Designing an antibody Fv against SdhE

The target is SdhE from Gammaproteobacteria, a small assembly factor that helps attach FAD to succinate dehydrogenase. The site spans two helical stretches and their adjoining loops, one rich in arginine around a tryptophan, the other offering leucines and aspartates.

Target sequence: MSQDKYDLRKIKWRSRRGMRELDQLCDNYLENYFEKAPDEEKDLYLSLLDMQDPELYALLMHKAPYPNEAIKALVLKMNPHLLED

Starting heavy and light variable domains: VH: EVQLQESGPGLVQPSQSLSITCTVSGFSLTSYHVHWVRQSPGKGLEWLGVIMWNGNAYYNAAFISRLSISKDNSKSQVFFKMNSLQTNDTAIYFCVRGRGGGHILRYWGQGTLVTVSA VL: DVLMTQTPLSLPVSLGDQASISCRSSQTLLFGGSTSYLEWYLQKPGQSPKLLIYKASGRASGVPDRFSGSGSGTDFTLKISRVEAADLGVYYCFQDVTPNSTFGGGTKLEIK

Backbone model:
């Protein structure tokens, strides 16, 4: 019943990565943005959690090209240091 | 080159405490989580808990009252302590490093057998 | 806690047979959409468990293509198309979607 895809307990558990750097970015997003995000953005974040750590790291640190503008916008929200050129 | 190795007492009497040390190499405890899993004849594999890179620990609810996990980052050691052992705690105890994409249990130690004899 | 029920508990086979192992979870293992976070491990005698399958159907590196995982939600199957001696041991399903990660009870694959 309350175990739908926006169950915060499950999302927090799945947001624990194998790396400190990724954990910190995911924690910041969950604490400050996730609950008030529109469903489209929530779904996009959940899709990032499907990635393995090397791929996710490359995306969140802008070591790989952004697949589209929606992912770029989400990445910039998760890692605002990328806005510093 | 990721390696984990458990060192434990082998034999423990009922009601005593169990202490196991996991020594890791090939990665830093300040950057990775370490899980504990045991394997017993009665229950097979059981996940016991995890210690995170930041030192926070999460425990299987069935064990939370008697289990603590801690670490020393500078020595690359994780410490497992479980109180009030009974004979059904006889098991092989493993430390495991997870891999990204969740808590996938990728790199296992060789395990250490702990026997609790009545 | 999510209960993981495996059947059968023991599966005797001849080399070259197909083998099929079932795992059911008491709660859905879907997360984020259509992906089910179910893993399969093999523990050979005297060894630590090794990951075979992740996300219900993805083979881990080095796992032969005769292993296939299928299923979604709460019902999952591991199939071995042609059993080899190296495949003998105990197979466990595992979920990590919610706290208290849980294993199934195991299925022993053994030669008849």
């Amino acid at each position: 019943m309350s175990q739908d895809k926006y169950d915060l307990r499950k999302i927090k558990w799945r947001s624990r990565r194998g790396m400190r750097e990724l954990d910190q970015l995911c924690d910041n997003y969950l604490e400050n943005y996730f609950e008030k995000a529109p469903d489209e953005e929530k779904d996009l974040y959940l899709s990032l959690l499907d990635m393995q750590d090397p791929e996710l790291y490359a995306l969140l640190m802008h070591k790989a090209p952004y697949p589209n503008e929606a992912i770029k916008a989400l990445v910039l929200k998760m890692n605002p240091h990328l806005l510093e050129d | 080159e990721v390696q984990l190795q458990e060192s434990g007492p082998g034999l423990v009497q009922p009601s005593q405490s169990l202490s196991i040390t996991c020594t890791v190499s090939g990665f830093s405890l300040t950057s990775y989580h370490v899980h504990w899993v045991r394997q017993s004849p009665g229950k097979g594999l059981e996940w016991l808990g995890v210690i995170m890179w930041n030192g926070n620990a999460y425990y299987n609810a069935a064990f939370i009252s008697r289990l603590s996990i801690s670490k020393d980052n500078s020595k690359s050691q994780v410490f497992f302590k479980m109180n009030s052992l009974q004979t059904n705690d006889t098991a092989i105890y493993f430390c495991v490093r997870g891999r990204g994409g969740g808590h996938i249990l990728r790199y296992w130690g060789q395990g250490t057998l702990v026997t609790v004899s009545a | 806690d999510v209960l993981m029920t495996q059947t059968p508990l023991s599966l005797p086979v001849s080399l070259g047979d197909q083998a099929s192992i079932s795992c059911r979870s008491s709660q859905t293992l879907l997360f984020g959409g259509s992906t089910s976070y179910l893993e399969w491990y093999l523990q050979k005698p005297g060894q630590s468990p090794k990951l075979l399958i992740y996300k219900a159907s993805g083979r881990a590196s080095g796992v032969p293509d005769r292993f296939s995982g299928s299923g979604s939600g709460t019902d999952f199957t591991l199939k071995i198309s042609r059993v080899e001696a190296a495949d003998l041991g105990v197979y466990y399903c595992f979920q990590d979607v919610t706290p208290n990660s849980t294993f199934g009870g195991g299925t022993k694959l053994e030669i008849k």

Numbering runs sequentially along each chain and follows no antibody scheme. Binder residues are always marked heavy or light, and all others belong to the target. Every structure here is computed, and the effect of each mutation is inferred from the predicted interface, with nothing measured.

At the start, target W13 lies against heavy W47, heavy H103 and light P99. Heavy CDR1 and CDR2 cover the target loop from R16 to M19 and the helix bearing R20, D23 and Q24. Light F31 rests against K10, I11, R14, L46 and L49, while light T35 and light Y37 hydrogen bond to D50. Each step is made on, and compared with, the best design so far, called the working design.

Are heavy G100L, heavy G101K and light P99G likely to harm binding? Yes, they are predicted to be harmful, and are dropped. The heavy CDR3 glycines originally skim the target near R17 and D53, and light P99 leans on W13. The mutant cannot be placed reliably on the target, so its contacts offer no explanation. Crowding in heavy CDR3 and a looser light CDR3 are both possible.

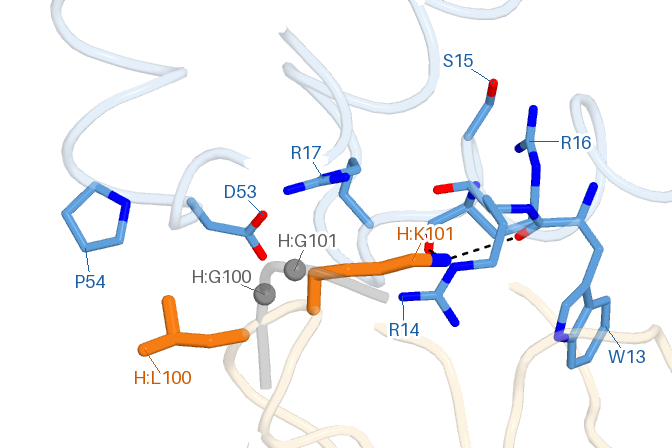
Heavy G100L and heavy G101K near target R17, D53 and P54, with old side chains gray, new ones orange and target residues blue. Only one of the repeated predictions is pictured each time, with dashes for its possible hydrogen bonds; the text counts only contacts that most of the models share.

Is complex formation favoured or disfavoured by heavy M52F and heavy G101E? Favoured, in the prediction, and both enter the working design. In CDR2, heavy F52 lies against R16 as the methionine did, and an aromatic face may suit the flat, charged end of arginine better. Heavy E101 only grazes Q52 and D53, though it brings negative charge to an arginine-rich site. Either mutation could account for the gain.

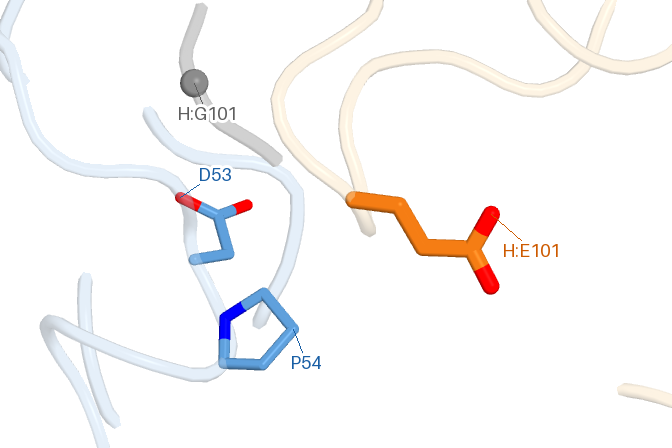
Heavy G101E beside target D53 and P54, with the old binder laid onto the new pose.

Before heavy T30N, heavy H33S and heavy N54D go on the order sheet, do they hurt binding? No, they are predicted to help, and all are kept. Heavy N30 remains at the fringe of R20. In CDR1, heavy position 33 exchanges a hydrogen bond to D23 for one between its own backbone and that of G18, and heavy F52 now reaches G18 too. Heavy D54 forms a salt bridge with R16 where the asparagine had no lasting contact. A closer fit to this target loop plausibly outweighs the loss of a salt bridge between light K55 and D50.

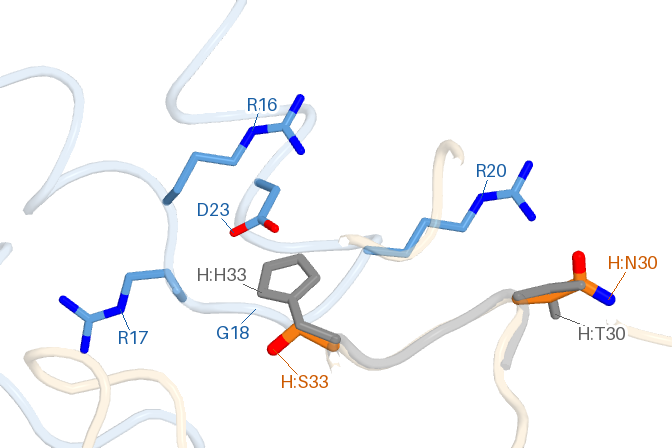
Heavy H33S and heavy T30N with target R16, G18, R20 and D23.

Is binding likely to suffer from heavy D54A and heavy N56S? Yes, predicted binding weakens, so the working design stands. Alanine cannot keep the salt bridge to R16, and heavy S56 loses the asparagine's faint contact with the same arginine. Heavy F52 also leaves G18, while heavy R99 comes near the like charges of R14 and R17. The lost charge pair is a reasonable suspect, although it is not tested alone.

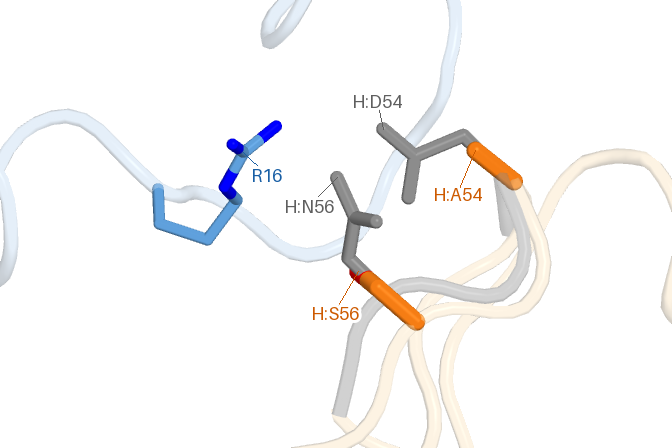
Heavy D54A and heavy N56S beside target R16.

Do heavy N30R and light P99R favour or disfavour the complex? They disfavour it in the model, and neither is kept. Heavy R30 brushes R20 much as asparagine did, and light R99 still meets W13, so the contacts do not explain the result. Extra positive charge near a basic surface, or the loss of proline's stiffness, may contribute.

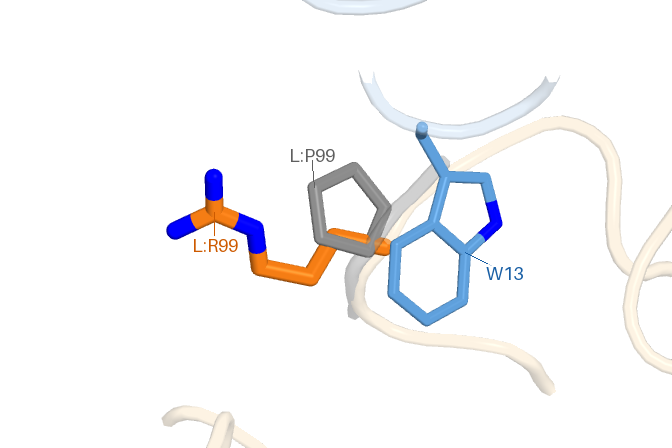
Light P99R beside target W13.

Would ordering heavy F52L and heavy R99D mean weaker binding? Yes, binding is expected to suffer, and the pair is set aside. Heavy L52 keeps R16 but no longer covers G18, and heavy D99 in CDR3 loses the arginine's slight contact with R17 and D53. Backbone hydrogen bonds from heavy S31 to R20 and heavy S33 to G18 disappear, as does the bond from light K55 to the D50 backbone. The ring may help seat the neighbouring CDR1, but the charge reversal could matter too.

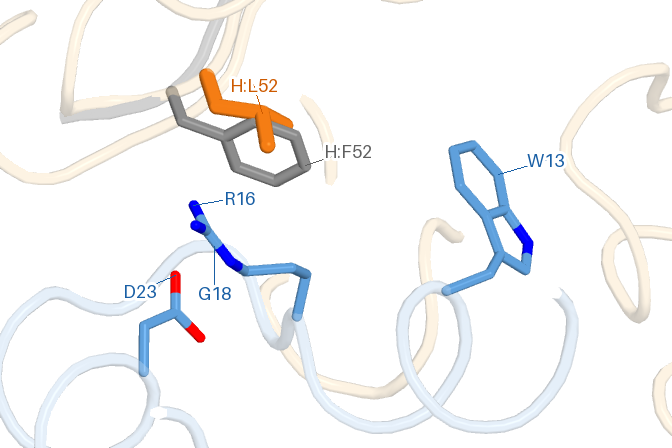
Heavy F52L among target W13, R16, G18 and D23.

Are heavy F52Y and heavy G100Y likely to be harmful? No, they are predicted to be about neutral, and the working design is unchanged. Heavy Y52 covers R16 and G18 just as phenylalanine does, while heavy Y100 only skims Q52 and D53. Light D96 gains a hydrogen bond to W13, but heavy H103 loses its bond to that residue's backbone and its packing against R16. Either ring appears acceptable at heavy position 52, unless the two mutations offset each other.

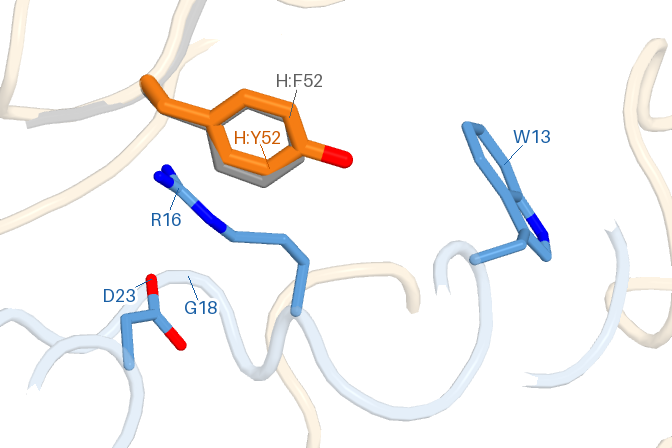
Heavy F52Y among target W13, R16, G18 and D23.

Is complex formation favoured or disfavoured by heavy D54N and heavy H103R? Disfavoured, as computed, so the pair is not carried forward. Heavy N54 resembles aspartate in shape but lacks its charge, and the salt bridge with R16 fades to a glancing contact. In CDR3, heavy R103 keeps the histidine's hydrogen bonds to the W13 and R16 backbones but stops packing against R16. Light CDR3 also loses backbone hydrogen bonds to W13 and R14. Both steps that remove heavy D54 fare worse, which suggests that its charge matters.

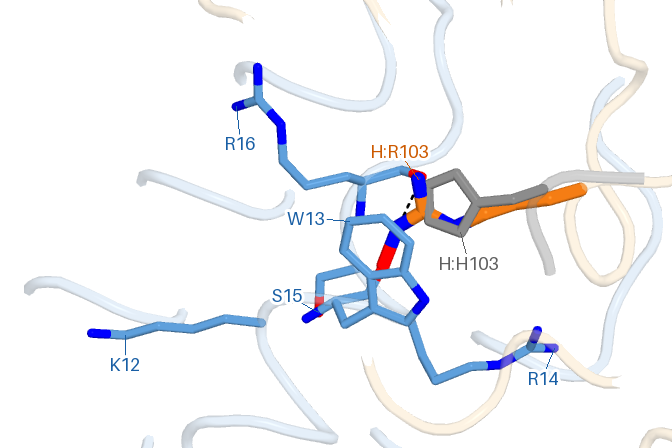
Heavy H103R along target K12 to R16.

Before heavy W53F and heavy G102D are ordered, do they hurt binding? No, modelled binding improves, and both join the working design. In CDR2, heavy F53 still lies across R20, D23 and Q24, though without tryptophan's hydrogen bond to D23. Heavy D102 has no stable partner, where glycine grazed R14. Elsewhere, heavy N30 gains a backbone hydrogen bond to R20 and light P99 reaches R9. The smaller ring may settle better against the helix, or the added acid may complement the basic site from a distance.

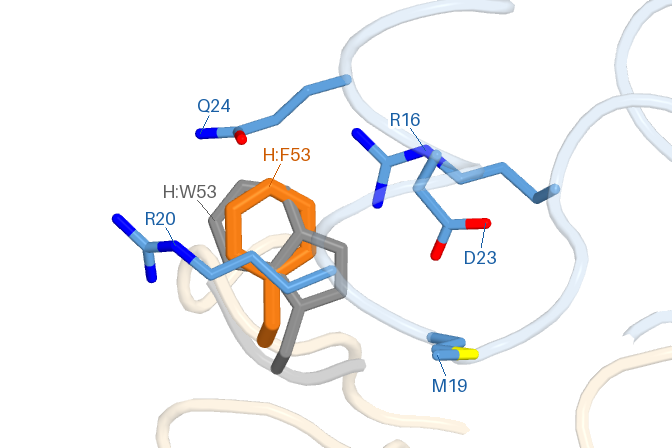
Heavy W53F against target R20, D23 and Q24.

Are heavy F53W and heavy H103R likely to damage binding? Yes, the prediction is worse, and the working design stays. Heavy W53 recovers its hydrogen bond to D23, but heavy S33 no longer nestles against G18. Heavy H103, by now only brushing R14, becomes an arginine that bonds to the W13 and R16 backbones and lies against W13, R14 and R17, close to the positive charge of R14. Added hydrogen bonds evidently do not guarantee a better design.

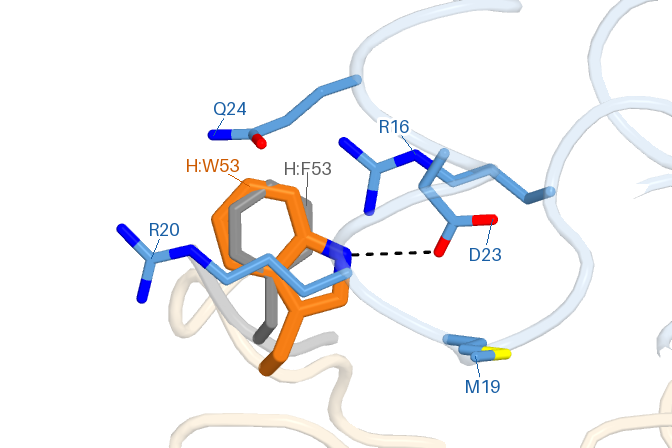
Heavy F53W against target R20, D23 and Q24.

Do light F31M and light Y54V favour or disfavour the complex? They are predicted to disfavour it, and are discarded. In CDR1, light M31 retains K10, I11 and R14 and adds a backbone hydrogen bond with D7, but gives up L46 and L49. In the framework, light V54 loses the tyrosine's marginal contact with Q52. The broad ring of light F31 spans both helices, and losing that hydrophobic bridge is a plausible cost.

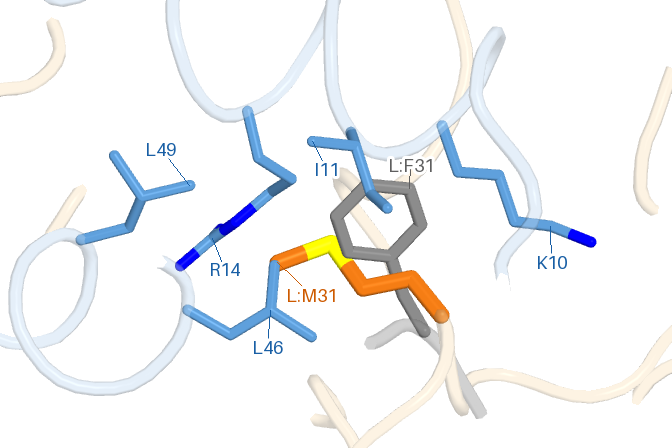
Light F31M with target K10, I11, R14, L46 and L49, with the old binder laid onto the new pose.

If heavy F53L, light Y37F and light P99Q go on the order sheet, does binding suffer? Yes, predicted binding falls sharply, and none is kept. The binder shifts on the target, with heavy L53 leaving R20, D23 and Q24 for G18. Light F37 still meets R14 but lacks the hydroxyl that bonded to D50, and light Q99 holds W13 but loses R9. Heavy CDR1 loses its backbone hydrogen bonds to G18 and R20, and heavy D54 ends up near the like-charged D23. With several anchors altered together, no single mutation can be blamed.

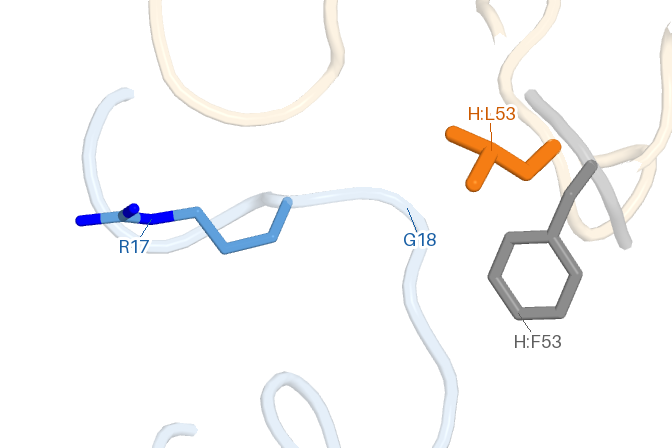
Heavy F53L near target R17 and G18, with the old binder laid onto the new pose.

Are heavy S33G and light P99F likely to harm binding? Yes, the predicted harm is large, and both are dropped. Heavy G33 loses serine's packing and backbone hydrogen bond with G18, perhaps because glycine makes the loop more mobile. Light F99 stays against W13 and trades packing with R9 for a backbone hydrogen bond. Every replacement of light P99 has come in a poorer design, hinting that proline shapes this loop, though other mutations always accompany it.

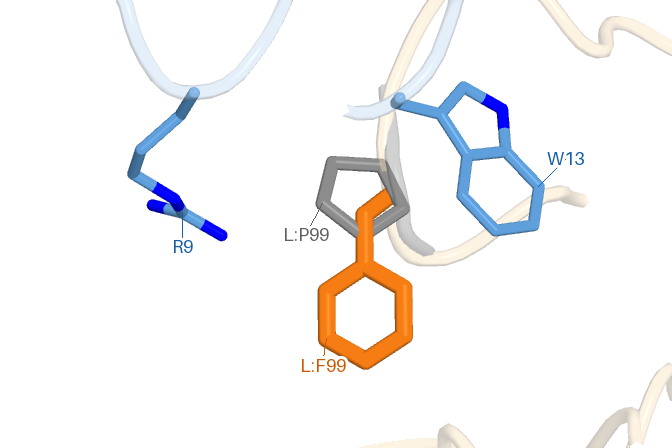
Light P99F beside target R9 and W13.

Is complex formation favoured or disfavoured by heavy H103R and light G32S? Favoured, according to the model, and the working design takes both. Heavy R103 again replaces a faint contact with bonds to the W13 and R16 backbones and packing against W13, R14 and R17, despite the nearby positive charge. In CDR1, light S32 rests against L46 and hydrogen bonds to D50, both of which glycine hardly reached. Light T35 gives up its own bond to D50, and light K55 gains one to Q52. Heavy H103R also appears in two poorer designs, so either its partners there outweigh it or light G32S supplies the gain here.

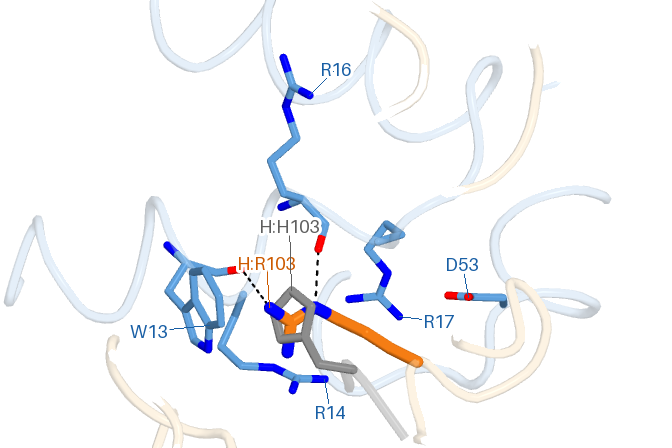
Heavy H103R among target W13, R14, R16, R17 and D53.

Before heavy F53W, heavy E101G and light G58N go on order, do they hurt binding? Yes, binding is expected to suffer badly, and they are left out. Heavy W53 bonds to D23 again, while heavy N30 loses its backbone bond to R20 and heavy V50 leaves W13. Heavy G101 keeps the backbone hydrogen bond that glutamate now makes to D53, but cannot pack against P54. Light position 58 in CDR2 has no steady contact either way. The lost contacts may contribute, but do not clearly explain so large a drop.

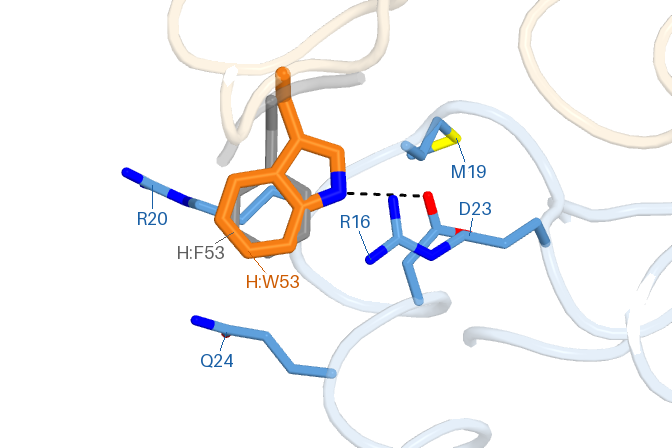
Heavy F53W with target R16, M19, R20, D23 and Q24.

The best design overall carries heavy T30N, H33S, M52F, W53F, N54D, G101E, G102D and H103R, together with light G32S. It is predicted to bind far better than the start, and its interface is modelled with confidence.

Final sequences: VH: EVQLQESGPGLVQPSQSLSITCTVSGFSLNSYSVHWVRQSPGKGLEWLGVIFFDGNAYYNAAFISRLSISKDNSKSQVFFKMNSLQTNDTAIYFCVRGRGEDRILRYWGQGTLVTVSA VL: DVLMTQTPLSLPVSLGDQASISCRSSQTLLFSGSTSYLEWYLQKPGQSPKLLIYKASGRASGVPDRFSGSGSGTDFTLKISRVEAADLGVYYCFQDVTPNSTFGGGTKLEIK

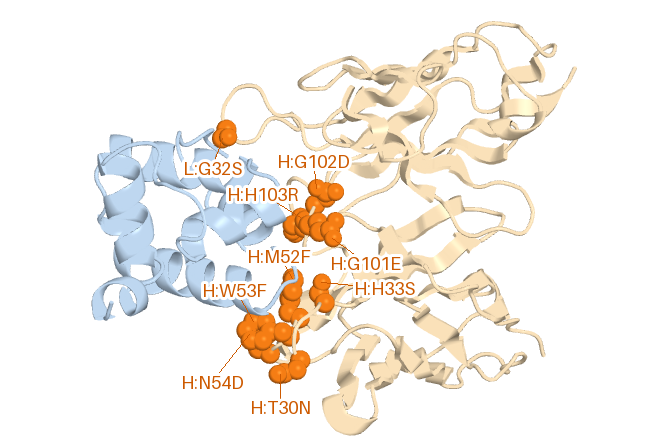
The whole final complex, with the target pale blue, the binder pale orange and side chains that differ from the start as orange spheres.

The predictions favour a binder that fits closely around the target stretch from R16 to Q24. That means an aromatic ring at heavy 52 over R16 and G18, an acid at heavy 54 to pair with R16, and serine at heavy 33, with the heavy CDR1 backbone bonding to G18 and R20. At heavy 53, designs with phenylalanine fare better than those with tryptophan or leucine. Target W13 is enclosed by heavy W47, heavy V50, heavy Y58 and light P99, while heavy R103 reaches the adjacent backbone and light D96 pairs with R14.

Across the rest of the site, the predictions favour an aromatic residue at light 31 bridging the helices, hydroxyl groups at light 32 and light 37 for D50, and glutamate at heavy 101 against P54. They argue against neutralising heavy D54, replacing light P99, putting glycine at heavy 33, or exchanging the interface phenylalanines for non-aromatic side chains. Because mutations always come in groups, each of these preferences remains an inference.